# Fitting a nanobody to a CVNH domain

A surface that mixes carboxylates with exposed hydrophobic side chains poses a chemical problem: covering the greasy patches is favorable, but stripping water from the neighboring charges is costly. The target here, a CVNH domain-containing protein from Rhodobacterales, presented such a surface across several strands and loops. All structures and outcomes, whether gains, losses or ties, were computed rather than measured.

Target sequence: MFRLSFALLALLSFPALADVWTFNTPSGNIECSVGEGFDGSDIICSIFKRSGPSSVPQMAGCPLNRGIKVEMLHHGYVSMTCLAAGERGYGGQSVAEYGVTGNFSGITCHSSTKGLDCRNQDGHGFFLSRAVQNAW

Starting nanobody: EVQLQASGGGLVQPGGSLRLSCAASGIISDIYLMSWYRQAPGKQREVVATILSDGVIYYQDSVEGRFTISRDMAKNTVYLQMNSLKPEDTAVYFCNARSIGPSPEKYWGQGTQVTVSS

A model of the two together, with the target as the first chain:
Amino acid sequence: MFRLSFALLALLSFPALADVWTFNTPSGNIECSVGEGFDGSDIICSIFKRSGPSSVPQMAGCPLNRGIKVEMLHHGYVSMTCLAAGERGYGGQSVAEYGVTGNFSGITCHSSTKGLDCRNQDGHGFFLSRAVQNAW
Amino acid sequence: EVQLQASGGGLVQPGGSLRLSCAASGIISDIYLMSWYRQAPGKQREVVATILSDGVIYYQDSVEGRFTISRDMAKNTVYLQMNSLKPEDTAVYFCNARSIGPSPEKYWGQGTQVTVSS
């Protein structure tokens, strides 16, 4: 009896599970959705509670009682916009524990007690914390 | 069921132009970004252009300045205006959409053939 075909079928039962990842930081103040693709990724994050302003000039009109949304592709500059009142987050399936680094095909994020740091292949990125919201 | 349909491909001469469109059928309320991909024979599928809901745009280096992506938000339709076409642009072009929300997904459309030859 030949069993070679069964072994090949067993290998096909372990595909990559998700091409969309959602997570939040441990406090729940930052929520992210990552679309992972074979030719690169995208990320969108929201920070809901802020105690200090963004360093991005376009955010000068965003009051501190509003959150901020950031969007970034695996290439190019970060987009930062003021959250609408009542705008929901994008996370909730996983927690990015402090000290963890996630790699998403051209996007790397590091979660720490100081905030969430994400970078793309061009060296652009963003840092989100209550005290500061930067993009470069 | 959400389906994307790319259309507008065809046969053109070098230097010619084509306009692709991709429309979503079904209910898609939370589309965050839409992209055009292409796949030439024997090559891996590659991103050509992406547009986000806030208007941020990315182009692959080889098409920048020749291709223009645009989006009709009311129709959930993305367009790709392709000018100054070259033989190396010959490929099947696909559209893709990514949703956000409680059940986020990626959606892929059927492709449309673009052939650039003299």

Numbering is sequential along each chain and follows no antibody scheme. Initially, the binder's CDR1 lay against target D42, I44 and E71, CDR2 covered target L73, and CDR3 reached toward target V20, S33 and Y90. Each step was made from and compared with the baseline, the best design so far.

## Step 1: D54E, V56A and P104F

The variant carrying D54E, V56A and P104F ranked worse. Binder E54 traded a hydrogen bond to target S79 for a salt bridge with target K69, but stayed near the like charge of target E71. Binder position 56 still only grazed target S79, while 104 shifted from target V20 to T22 and Y90. The new salt bridge evidently did not offset the combined costs.

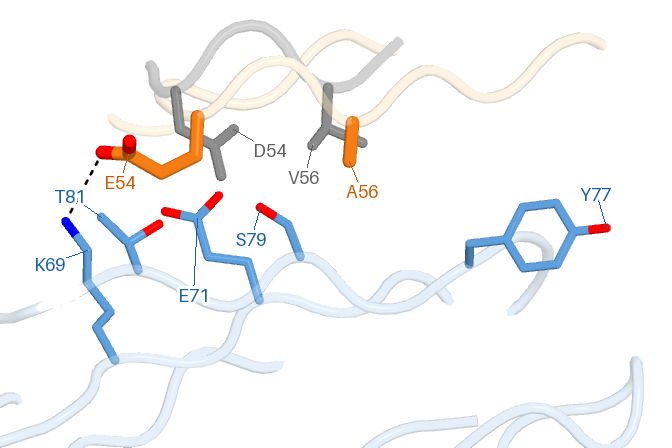
D54E and V56A, with old side chains gray, new ones orange, and target residues including K69, E71 and S79 blue. Only one of the repeated predictions is pictured each time, with dashes for its possible hydrogen bonds; the text counts only contacts that most of the models share.

## Step 2: L33S, Y58H and I100S

Together, L33S, Y58H and I100S ranked far worse. The original side chains had touched target D42, L73 and H75, and I44 and Y90, respectively. The variant could not be placed reliably; the two small, polar serines may have removed too much nonpolar surface.

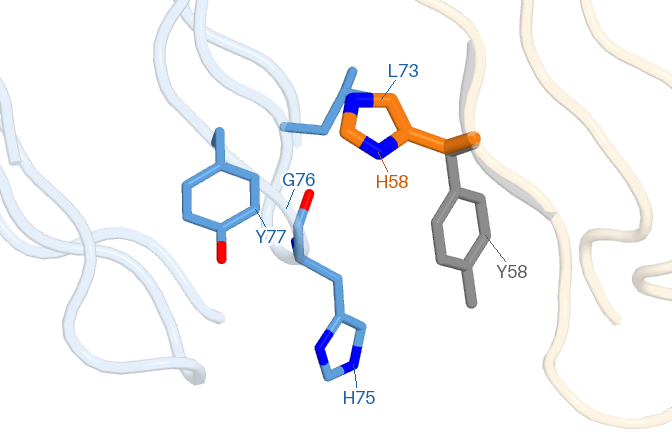
Y58H overlaid on the baseline pose, near target L73 and H75.

## Step 3: R98W and K106H

With R98W and K106H, the nanobody was predicted to bind far worse. Binder R98 had hydrogen-bonded to target S33 and paired with target D42, while K106 had bonded to the target's E36 backbone. No dependable pose emerged, plausibly because positive charge was withdrawn from an acidic patch.

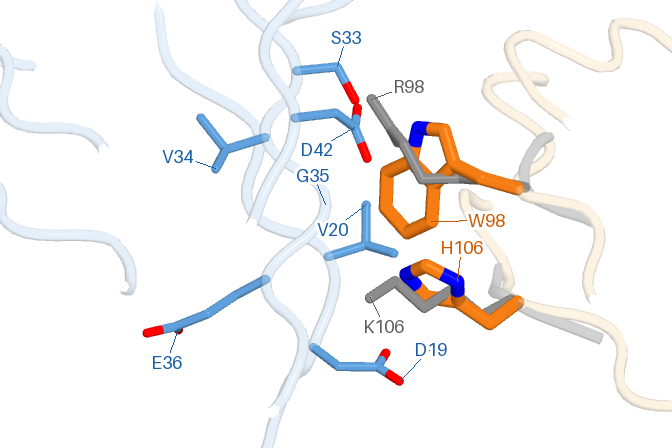
R98W and K106H overlaid on the baseline pose, near target S33, E36 and D42.

## Step 4: S53W and I100V

The pair S53W and I100V ranked far worse. Binder S53 had skimmed target E71, and I100 had rested on target I44 and Y90. Tryptophan may have crowded CDR2, but the new arrangement was too uncertain to tell.

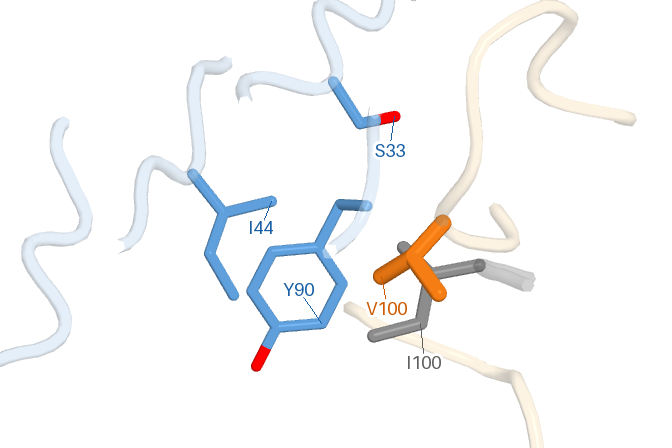
I100V superimposed on the baseline pose, beside target I44 and Y90.

## Step 5: Y32R and D54W

Predicted binding was far worse after Y32R and D54W. These replaced a ring lying against target D42, I44 and E71 and a hydrogen-bond partner of target S79. No credible complex formed, so adding positive charge near acids was not sufficient here.

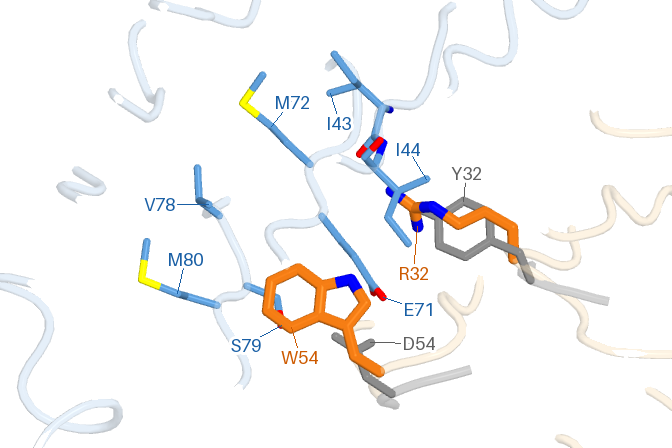
Y32R and D54W laid onto the baseline pose, near target I44, E71 and S79.

## Step 6: E105R and K106R

E105R with K106R ranked better, and both were carried forward. Binder R106 gained a salt bridge with target D42, and its hydrogen bond moved from the backbone of target E36 to that of G35. Binder position 105 remained peripheral, although reversing its charge near target D19 could also have helped.

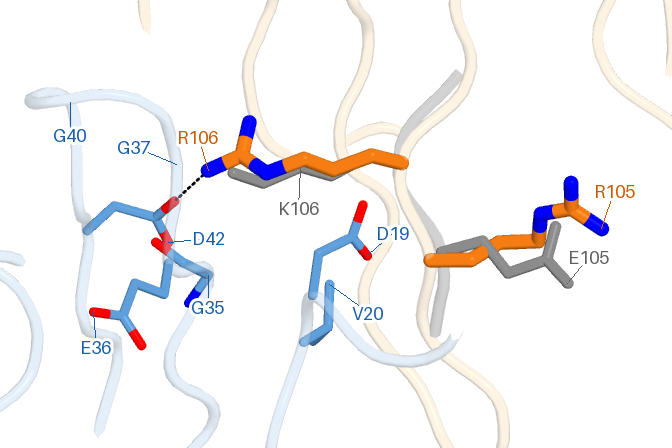
E105R and K106R with target D19, G35 and D42.

## Step 7: R98D and G101L

Introducing R98D and G101L made the ranking far worse. Binder R98 had engaged target S33 and D42, whereas G101 had scarcely reached target Y90. The pose was unresolved, but aspartate would be expected to repel the carboxylate that arginine had attracted.

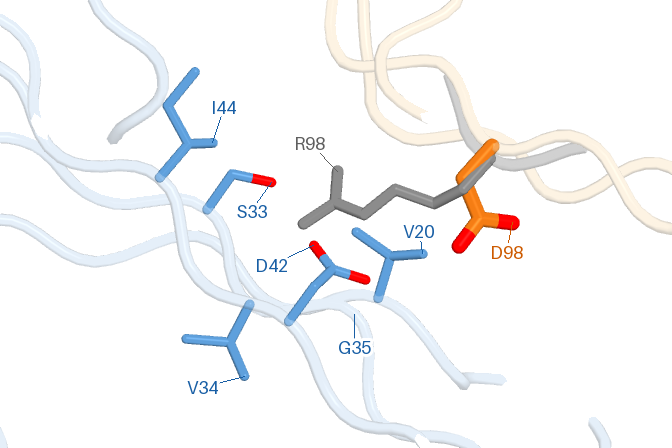
R98D overlaid on the baseline pose, facing target S33 and D42.

## Step 8: Y32M and L52D

The Y32M and L52D variant was predicted to bind far worse. Binder Y32 had contacted target I44 and E71, and L52 had covered target E71 and L73. Although no reliable pose resulted, a carboxylate beside an acid and a leucine was probably a poor match.

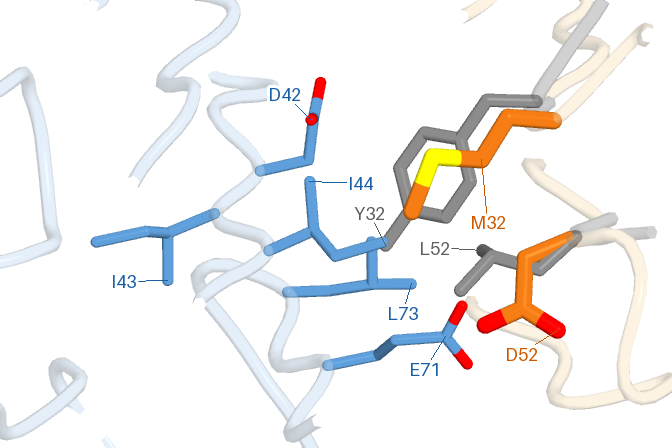
Y32M and L52D laid onto the baseline pose, near target I44, E71 and L73.

## Step 9: Y58T, R98Q and R106E

Combining Y58T, R98Q and R106E ranked far worse. The substitutions removed a tyrosine hydrogen-bonded to target H74 and both arginines paired with target D42. Lost charge complementarity may explain why the binder found no clear placement.

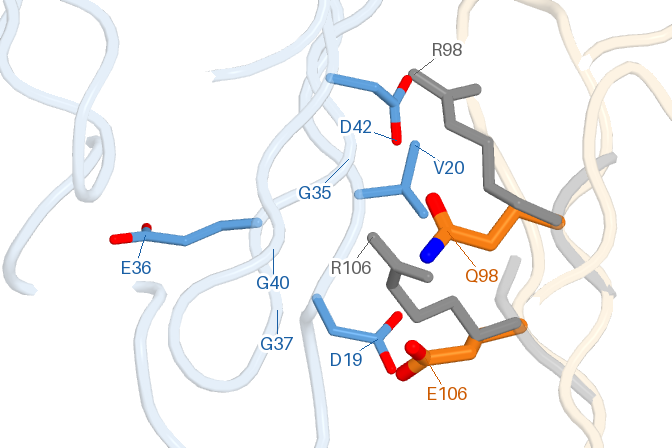
R98Q and R106E superimposed on the baseline pose, around target G35 and D42.

## Step 10: L52K and R106E

A far worse ranking followed L52K and R106E. Lysine might have suited target E71, but it replaced a leucine touching target L73, while glutamate reversed a charge facing target D42. Without a trustworthy pose, either remained a possible cause.

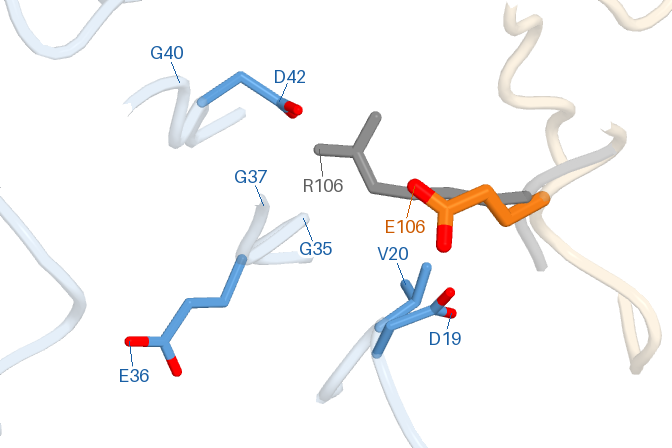
R106E overlaid on the baseline pose, near target D19 and D42.

## Step 11: Y58L, I100R and R105K

Y58L, I100R and R105K were together predicted to bind far worse. Binder Y58 had lain along target L73 to H75, and I100 against target Y90, while R105 hardly touched the target. The first two substitutions seemed likelier causes, though the new contacts could not be established.

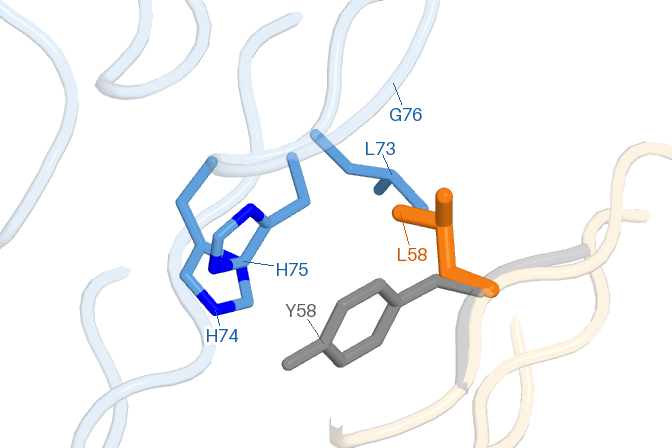
Y58L laid onto the baseline pose, beside target L73, H74 and H75.

## Step 12: R98Q and R106Y

The design with R98Q and R106Y ranked far worse. Both new side chains could donate hydrogen bonds, but neither could replace the salt bridges to target D42. The lack of a convincing pose suggested that polarity alone was insufficient.

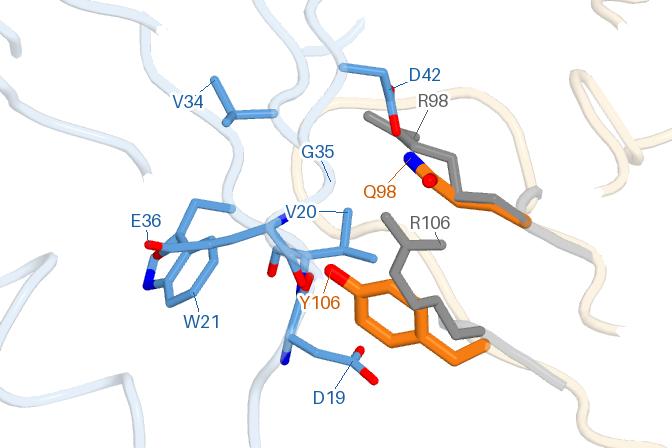
R98Q and R106Y overlaid on the baseline pose, near target G35 and D42.

## Step 13: T50G and D54H

T50G plus D54H ranked worse. Glycine gave up the contact with target L73. Histidine removed the like charge beside target E71 and hydrogen-bonded to target K69 instead of S79. That apparent relief did not improve the pair, perhaps because the lost contacts mattered more.

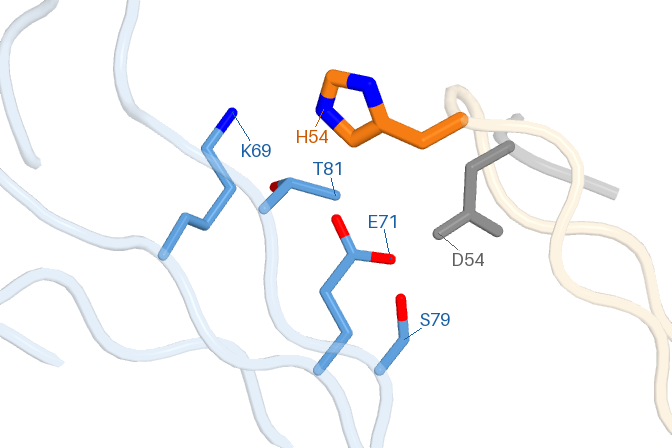
D54H with target K69, E71 and S79.

## Step 14: Y32E and R98Y

After Y32E and R98Y, the nanobody was predicted to bind far worse. An acid replaced the ring beside target E71, and a neutral ring replaced an arginine paired with target D42. The geometry was uncertain, but both probably worsened the electrostatics.

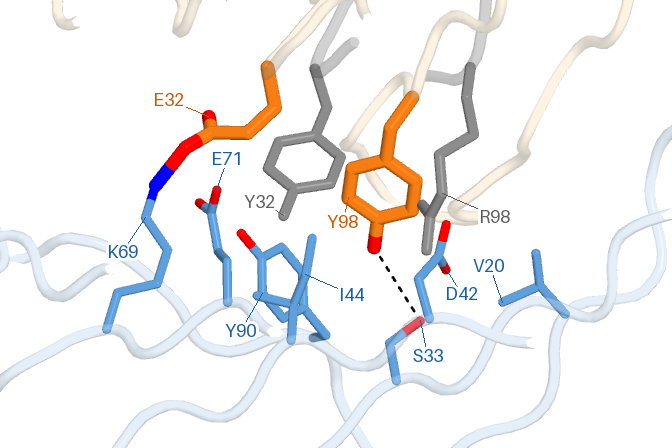
Y32E and R98Y with target S33, D42 and E71.

## Step 15: Y32F, Y58H and I100V

Y32F, Y58H and I100V ranked better and entered the baseline. Binder F32 kept target I44 and E71 and added contact with D42 and I43. Binder H58 retained target L73 but lost the hydrogen bond to H74, and V100 still met target Y90. Closer packing at 32 may have helped. Since Y58H and I100V were tolerated here, their companion substitutions became the likelier culprits in steps 2 and 4.

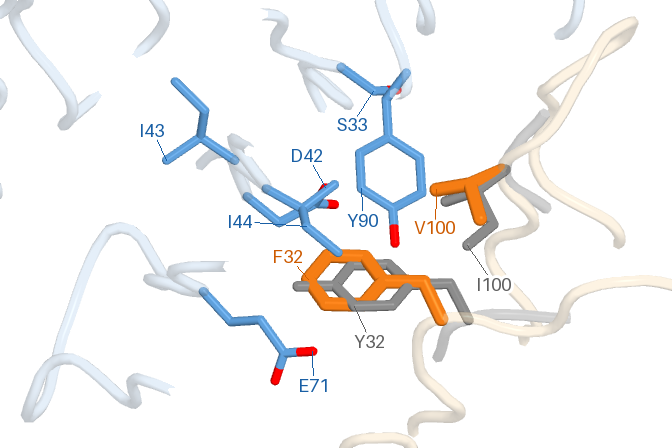
Y32F and I100V with target D42, I44, E71 and Y90.

## Step 16: F32N and V56L

With F32N and V56L, predicted binding was far better, and both were kept. Binder N32 still touched target I44 and hydrogen-bonded to target E71, as phenylalanine could not. Binder L56 reached target Y77 and S79, where valine had made only glancing contact with S79. Nearby, binder L33 settled against target I44 and E71, and binder D54 no longer sat close to that glutamate, suggesting a broader adjustment of fit.

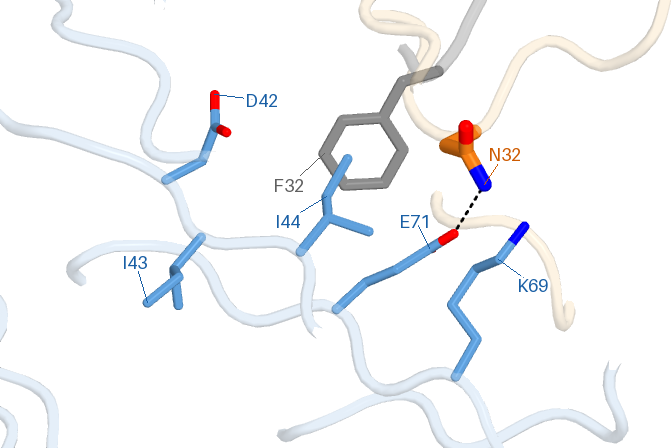
F32N with target I44 and E71.

## Step 17: N32Y and L56S

N32Y with L56S ranked far worse. Tyrosine hydrogen-bonded to target D42 instead of E71, and serine lost target Y77. Binder L33 surrendered its new contacts, and D54 again approached target E71. This reversal supported the previous interpretation without separating the two positions.

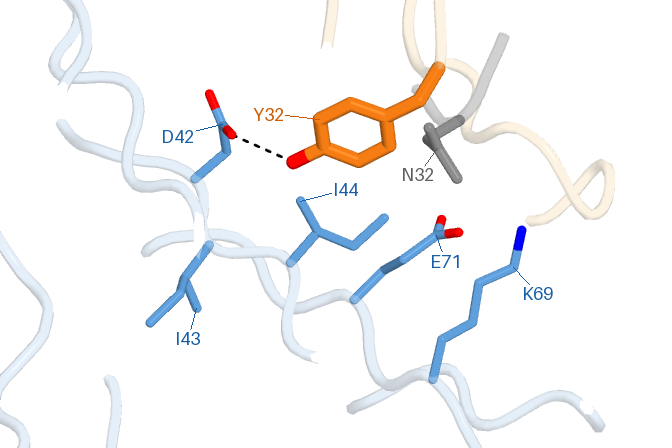
N32Y with target D42, I44 and E71.

## Step 18: L33I, T50G and L52F

L33I, T50G and L52F ranked about the same, leaving the baseline unchanged. Binder I33 and F52 both reached target L73, perhaps compensating as G50 withdrew from it. The hydrogen bond from binder N32 to target E71 disappeared, suggesting that it was not indispensable.

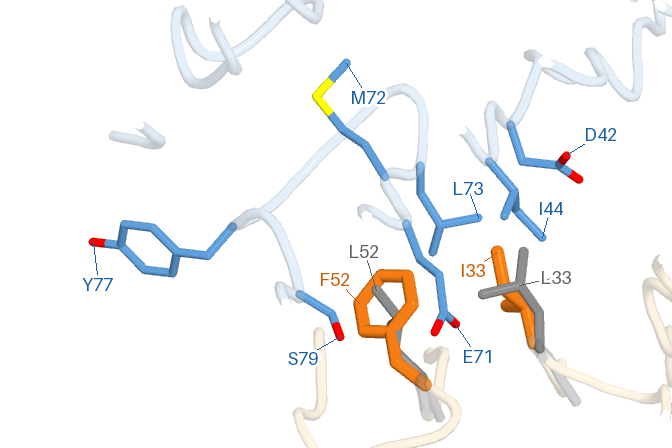
L33I and L52F with target E71, M72 and L73.

## The final design and what the target favored

The best design came from step 16 and ranked far better than the start, with a confidently predicted interface. It carried Y32N, V56L, Y58H, I100V, E105R and K106R.

Final sequence: EVQLQASGGGLVQPGGSLRLSCAASGIISDINLMSWYRQAPGKQREVVATILSDGLIHYQDSVEGRFTISRDMAKNTVYLQMNSLKPEDTAVYFCNARSVGPSPRRYWGQGTQVTVSS

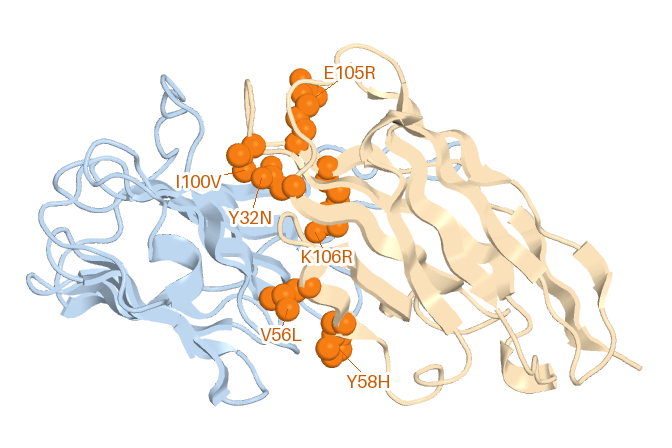
The final complex, with the target pale blue, the binder pale orange and side chains that differ from the start as orange spheres.

The predictions favored arginines at binder positions 98 and 106, sharing target D42 and hydrogen-bonding to the nearby target backbone. Every variant replacing R98 ranked far worse, although none changed it alone. They also favored a small polar side chain at 32, beside target E71, together with a leucine at 56 long enough to reach target Y77.

Around these, the preferred binder kept hydrophobic residues at 33, 52 and 100, a ring at 58 against target L73, and D54 bonded to target S79, while its framework covered target F38. Conservative substitutions in this packing could be tolerated. The combinations to avoid, by these predictions, removed the paired arginines, introduced acids facing target D42 or E71, or put serine or charged side chains at the hydrophobic positions.